The target is a SiaC family regulatory phosphoprotein domain-containing protein from Bacteroidota, possibly a single domain of it.

Target sequence: MNSIFLKGTSQYPDITLDKATGRFEFSGNSIPEDAKEFFSPLFEWLDEYIANPNQETVVYFKMSYYNTPSSKMFFHIFKKLELLKQKGNVVRVKWTYTEEDMDMRDAGHDFAENTTVPVELIVIPEED

Starting minibinder sequence: GEKERRKAELRKKIRTAAMFVEANAQSMEQMQIHPRAQIQDIKDAGLADTPEGKARIAELKQELEDVKKDAPEGHAKHMARYNSLKAQLAAV

This is the structural model for those sequences.
Amino acid sequence: MNSIFLKGTSQYPDITLDKATGRFEFSGNSIPEDAKEFFSPLFEWLDEYIANPNQETVVYFKMSYYNTPSSKMFFHIFKKLELLKQKGNVVRVKWTYTEEDMDMRDAGHDFAENTTVPVELIVIPEED
Amino acid sequence: GEKERRKAELRKKIRTAAMFVEANAQSMEQMQIHPRAQIQDIKDAGLADTPEGKARIAELKQELEDVKKDAPEGHAKHMARYNSLKAQLAAV
């Protein structure tokens, strides 16, 4: 299956979905004009991946900012990862936040409390 | 002071809980799109009456039924969290 490599902008996230290297990463900003339209190809990619997954799947969220429509899309991603875990695969999420970003920290805790997928919260220091 | 700070914190948690209620409903709808499209593709290809087509359609229909069975449970779980937080806010 083909990999997804999307370079982000001030409004769209950087996305890597690459089965061969086991790299699954979302970073940057997400305030898309139409979140459902933007994320739909990623959901289709994940459906194909779940049919024949790697033995271990680790997904990184390194977001700087995202809006409510994007939060709902992330929830869809977590639901798909739950399905993968139910099939017996090792699945984890790593959620990064900068030390001063209490909203992103709280968001990571909120997702962790609302999924069966293990979520590791990773604090990084704010630079300058 | 402290009462207003607690109310503000609860209101934030209520907004998050409401988002999860809505997100779960949308997720359950999204999970039905692919199986439904695949059933229609099999029908459009003229394969619905073949043994392989019938078997595949049966699998896809089971997937749809599983989603429909699970959706009320997920909704109840997220609504319970939302209602609990609203009750806590009213008690402040």

All structures and binding effects here are computed, and only experiments could confirm them.

Is the Q26->H + H34->Y variant better than the starting design, worse, or tied with it? It is predicted to be far worse. The binder's Q26 and H34, both on its first helix, originally just graze the target's K72 and D47. The variant has no reliable bound pose, and such faint contacts do not explain why. The starting design remains the reference, the best design so far, on which each round builds.

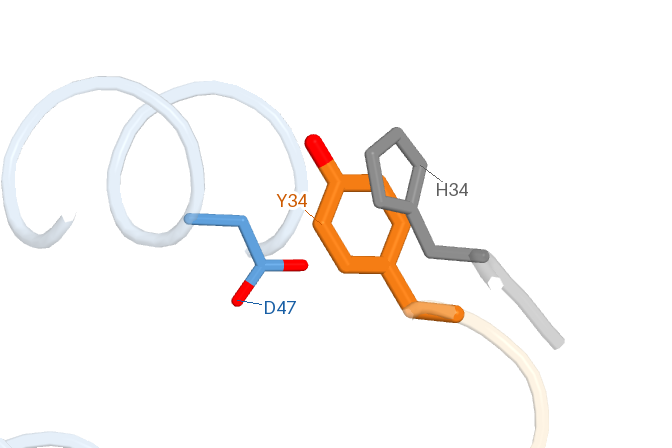
H34->Y beside the target's D47, with the old side chain in gray, the new one in orange and target residues in blue. Each close-up shows one of several predicted models, with close polar atoms joined by dashes; a bond that most other predictions lack is treated as absent in the text.

Does N24->D improve recognition of the target? No, predicted recognition worsens sharply, and the substitution is dropped. The binder's N24 rests against the target's F75, whereas with aspartate no convincing complex emerges. The two side chains are nearly the same size, so the likely problem is a negative charge, which is costly to strip of water beside an aromatic ring.

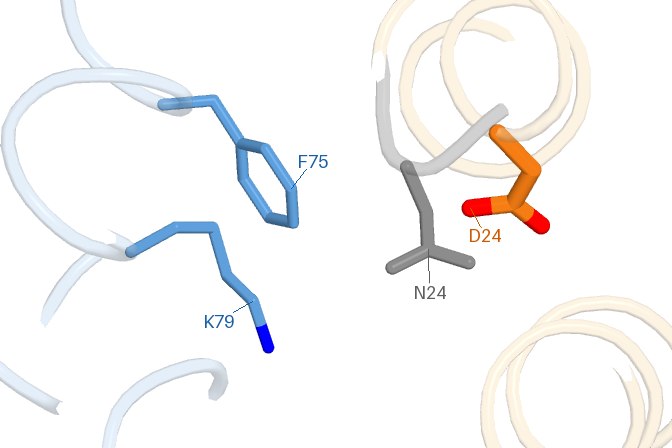
N24->D near the target's F75 and K79, with the variant overlaid on the reference's pose.

Is the A23->V variant worse at binding than the reference? Yes, it is predicted to be far worse. The binder's A23 sits against the target's K72 and F75, and the valine variant cannot be placed with confidence. Valine branches close to the backbone and suits helices less well, so it may crowd a spot where a methyl group fits. Alanine stays.

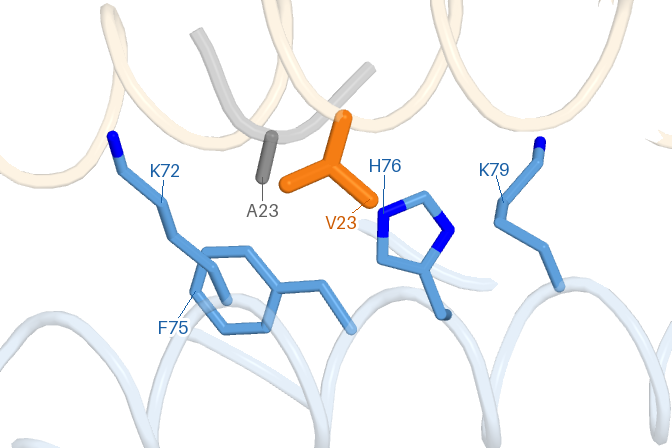
A23->V among the target's K72, F75, H76 and K79.

Would F20->Y + A23->M hurt how this binder sticks to the target? Yes, the pair is predicted to hurt badly, leaving no dependable pose, and is discarded. In the reference, the binder's F20 nestles among the target's F75, D110, F111 and N114. An added hydroxyl might not fit there, or methionine might overfill position 23 as valine seemed to. This round cannot separate the two.

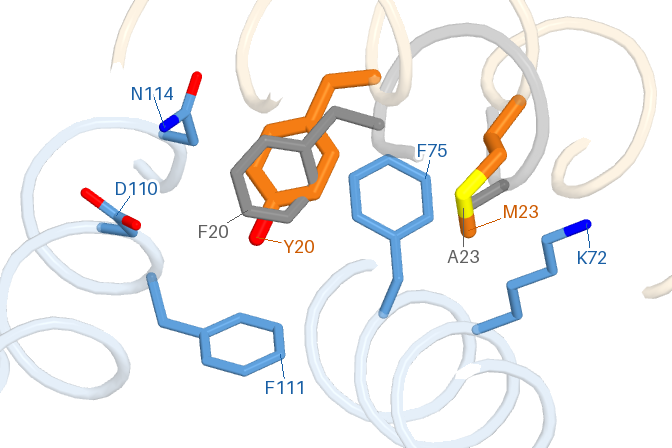
F20->Y + A23->M with the target's K72, F75, D110, F111 and N114.

How should we rate M19->Y + H34->M: better, worse or a tie? The prediction is worse, so the reference stands. Like the methionine before it, the binder's Y19 lies against the target's S71 and K72, and it adds a hydrogen bond to S71. Position 34 trades a light touch on the target's D47 for one on E44, and the binder's M31 reaches the target's K79. However, the binder's K12, E22 and H78 lose contacts with the target's D103, K72 and F75, respectively, which may outweigh those gains.

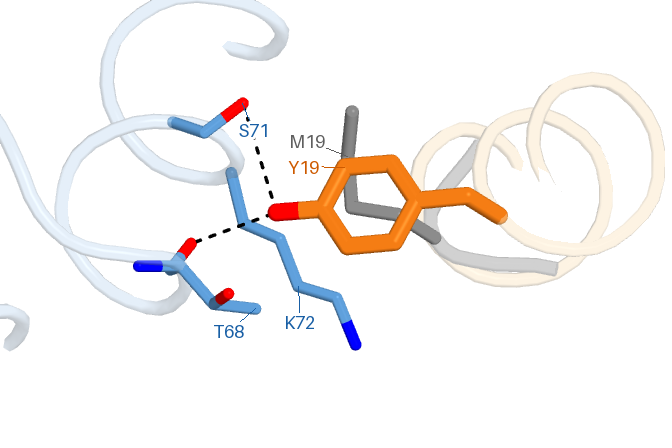
M19->Y beside the target's T68, S71 and K72.

Does F20->L give better recognition? No, computed recognition is far poorer, and phenylalanine stays. With leucine in place of the ring that meets the target's F75, D110, F111 and N114, the binder finds no trustworthy pose. Hydrophobicity alone seems insufficient, perhaps because a short, branched side chain cannot reach across this patch.

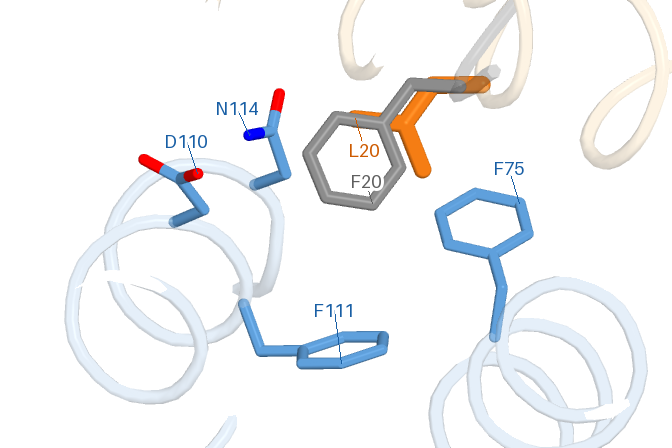
F20->L facing the target's F75, D110, F111 and N114.

Does the Q26->W variant bind less well than the reference? No, it is predicted to bind better, and it becomes the reference. Where glutamine only brushed the target's K72, tryptophan lies against K36, K72, M73 and H76. Its broad ring plausibly covers the methionine and the hydrocarbon stems of the lysines, burying surface that glutamine left unused. The binder's M28 and M31 also gain contact with the target's K79 and H76, while its M19 and E22 lose their packing on K72.

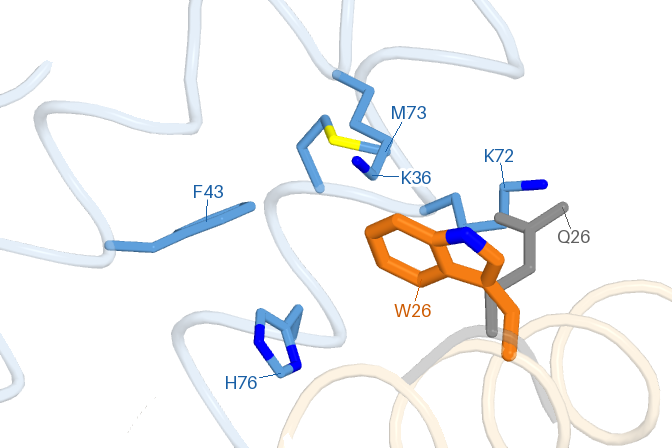
Q26->W with the target's K36, F43, K72, M73 and H76.

Would Q30->E weaken the binder's hold? It likely has no real effect in the model, and it is not kept. Position 30, a turn along from W26, gives up packing on the target's H76 for a salt bridge with K36, while the binder's W26 also reaches the target's F43. The exchange may simply be even, since an exposed ion pair competes with water.

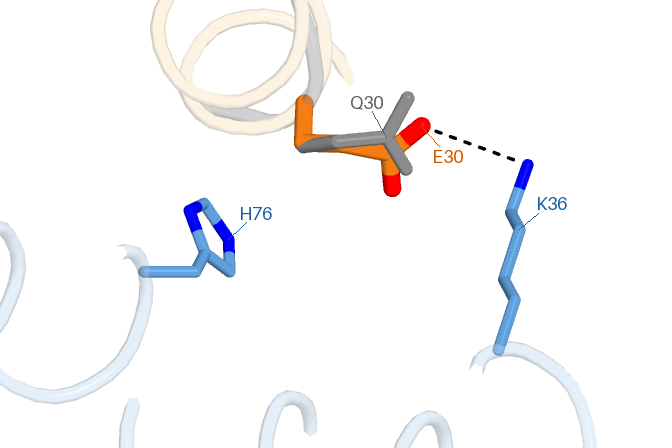
Q30->E near the target's K36 and H76.

Is E22->D + N24->H a gain, a loss or a tie? It is a predicted gain, and both substitutions enter the reference. The binder's E22 has no lasting contact at this stage, but the shorter D22 forms a salt bridge with the target's K72. The binder's H24 keeps asparagine's contact with the target's F75, offering a mostly neutral ring where aspartate brought a charge. Either substitution, or both, could be responsible.

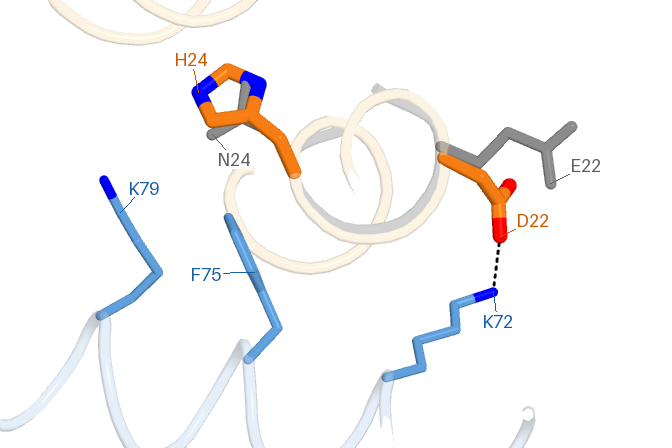
E22->D + N24->H with the target's K72, F75 and K79.

Does K12->M + D66->P sharpen recognition? No, predicted recognition is about the same, and neither is carried forward. Methionine forfeits the salt bridges from the binder's K12 to the target's D103 and D106. On the binder's second helix, P66 skims the target's Q86 just as aspartate did. Elsewhere, the binder's M31 gains the target's K80, its Q30 and H34 lose their packing, and its D70 nears the like-charged target E82. The tie suggests that K12's bridges are dispensable, although proline's tendency to disturb helices complicates the reading.

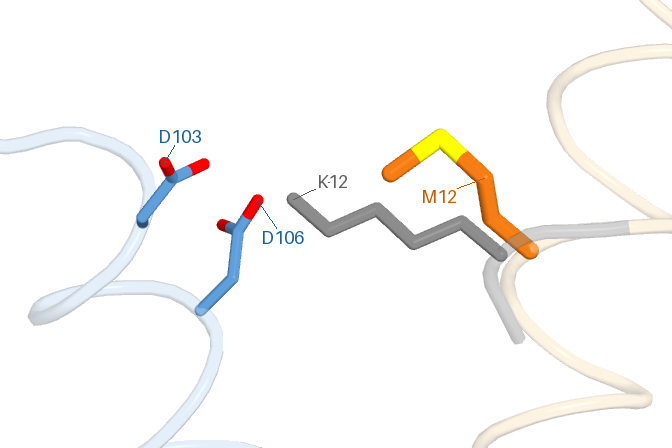
K12->M opposite the target's D103 and D106.

Is the E63->D + R81->K variant a poorer binder than the reference? No, it is predicted to be a better one, and it takes over as the reference. On the second helix, the binder's E63 and R81 hardly reach the target's L83 and E113. Now D63 forms a salt bridge with the target's K87, K81 forms one with E113, and the binder's D66 gains a hydrogen bond to the target's Q86. Both charges are conserved, so better placement is the likely reason, though the credit cannot be divided.

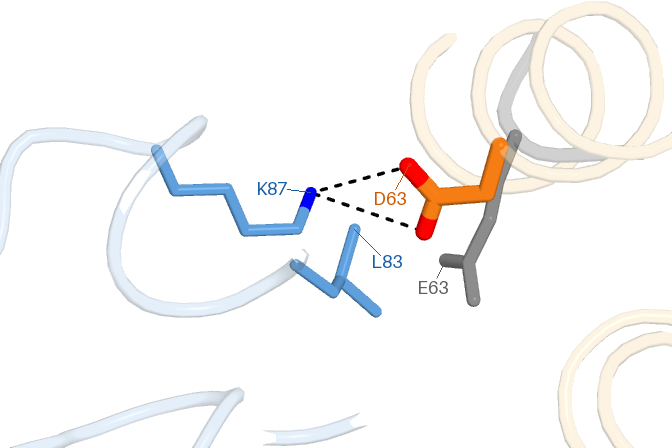
E63->D beside the target's L83 and K87.

Would Q30->Y + D63->E harm binding? Yes, the predicted harm is large, and the pair is set aside. Tyrosine extends glutamine's contact with the target's H76 to K36 and F43 and hydrogen-bonds to S40, while the binder's K81 gains a hydrogen bond to the target's N114. But restoring glutamate at 63 removes its bridge to the target's K87, and the binder's M28, M31 and H34 lose packing on the target's K79, L83 and D47. The bulky ring may shift the helix, so that local gains cost contacts elsewhere, but it is not tested alone.

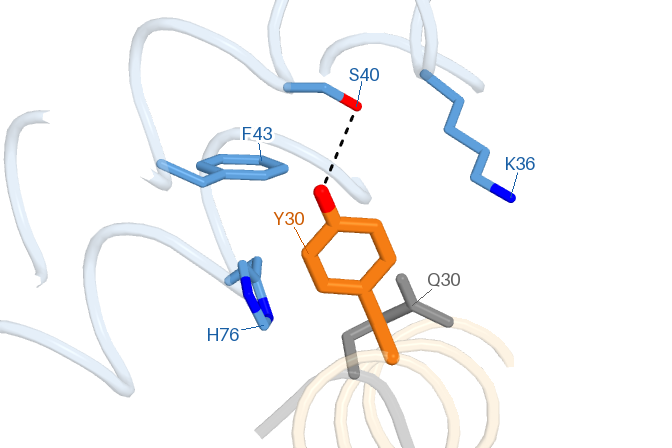
Q30->Y with the target's K36, S40, F43 and H76.

Does M19->Q + E59->R come out ahead, behind or level? It falls behind in the prediction, and the reference holds. Position 19 moves from the target's S71 to T68. On the second helix, arginine loses the salt bridge that the binder's E59 made with the target's K87. The binder's D66 and D70 also let go of the target's Q86 and K79, although its H78 picks up F75. Reversing a charge opposite a lysine plausibly loosens this helix, but glutamine may share the blame.

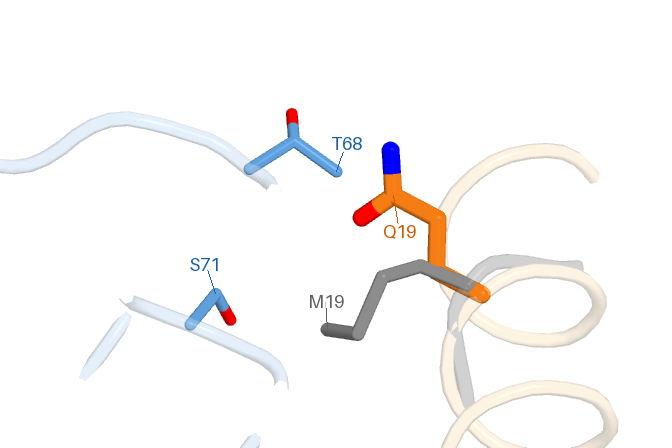
M19->Q near the target's T68 and S71.

Does H78->M help the binder recognize its target? No, the computed result is essentially unchanged, so histidine stays. The binder's H78, on the second helix, packs against the target's N114 and hydrogen-bonds to it. Methionine loses that bond but touches both N114 and F75, while the binder's M31 reaches the target's K80. Nonpolar contact apparently makes up for the polar one.

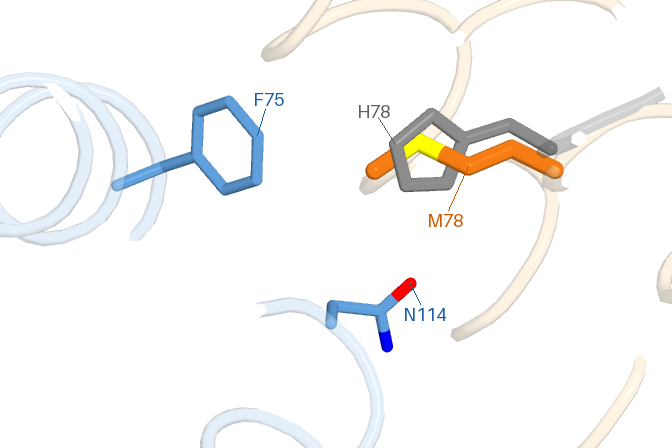
H78->M beside the target's F75 and N114.

Is the W26->F + H78->L variant weaker than the reference? No, it is predicted to be equivalent, and it is not adopted. The binder's F26 retains the target's K36, K72 and M73 and exchanges H76 for F43. Its L78 loses the hydrogen bond to the target's N114 and scarcely touches that residue. This suggests that either large aromatic ring serves at 26 and that position 78 is forgiving.

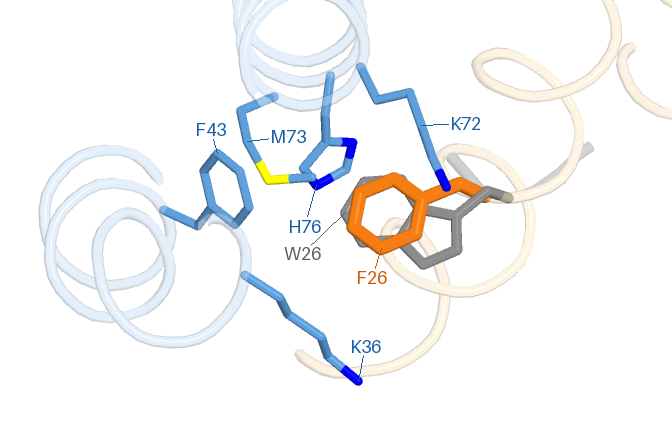
W26->F with the target's K36, F43, K72, M73 and H76.

Would F20->M + D66->E loosen the complex? Probably not, as the prediction is about level, and the reference is unchanged. The binder's M20 meets the same target residues as phenylalanine: F75, D110, F111 and N114. Its E66 keeps the hydrogen bond to the target's Q86 and adds packing there. The binder's M31 and D63 gain the target's K80 and L83, while its D70 approaches the like-charged E82. Long, flexible methionine may span the patch as leucine could not, though the binder has also changed since that round.

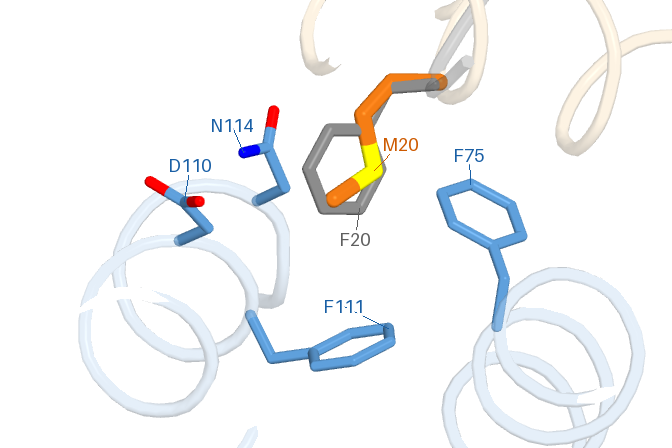
F20->M facing the target's F75, D110, F111 and N114.

Does D70->W rate as better, worse or tied? It is a predicted tie and is not kept. On the second helix, tryptophan replaces a salt bridge to the target's K79 with packing on E82, L83 and Q86. The binder's M31 and D63 gain packing, and its K77 hydrogen-bonds to the backbone of the target's E113. Meanwhile, its K12 and D66 lose their links to the target's D106 and Q86. The new contacts seem only to offset the lost ones.

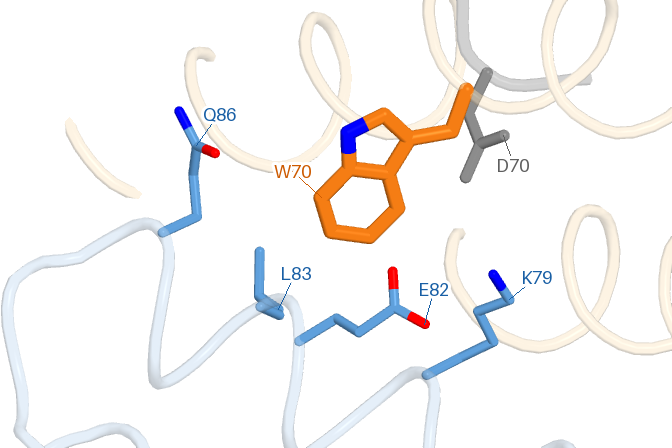
D70->W among the target's K79, E82, L83 and Q86.

The best design overall carries E22->D + N24->H + Q26->W + E63->D + R81->K. It has a confidently modelled interface and is predicted to bind far better than the start.

Final sequence: GEKERRKAELRKKIRTAAMFVDAHAWSMEQMQIHPRAQIQDIKDAGLADTPEGKARIAELKQDLEDVKKDAPEGHAKHMAKYNSLKAQLAAV

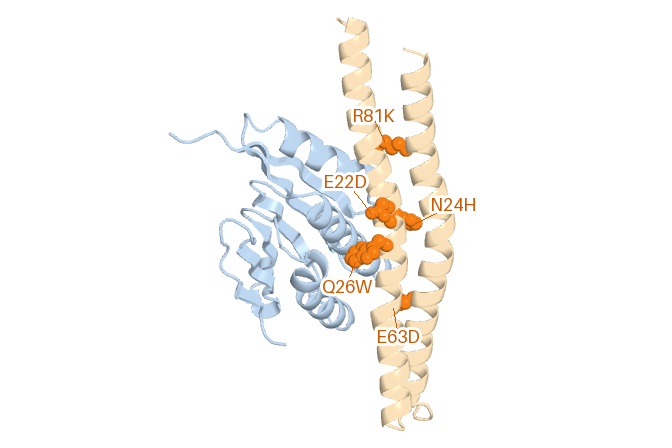
The whole final complex, with the target in pale blue, the binder in pale orange and side chains that differ from the start as orange spheres.

What, then, does this target want from a binder? The predictions favor a close fit of the first helix around the target's F75: phenylalanine or perhaps methionine at binder position 20, a small alanine at 23, and an uncharged histidine or asparagine at 24. They favor a large aromatic at 26, covering the target's K36, K72 and M73, with the binder's M28 and M31 lying along K79.

Around this core, the favored designs pair opposite charges: the binder's D22 with the target's K72, E59 and D63 with K87, and K81 with E113. Binder positions 12, 66, 70 and 78 appear more tolerant.

The predictions argue against leucine at 20, valine at 23 and aspartate at 24. Replacing M19 or H34, or placing histidine at 26, tyrosine at 20 or 30, methionine at 23 or arginine at 59, also deserves caution, though each lost ground only as part of a pair.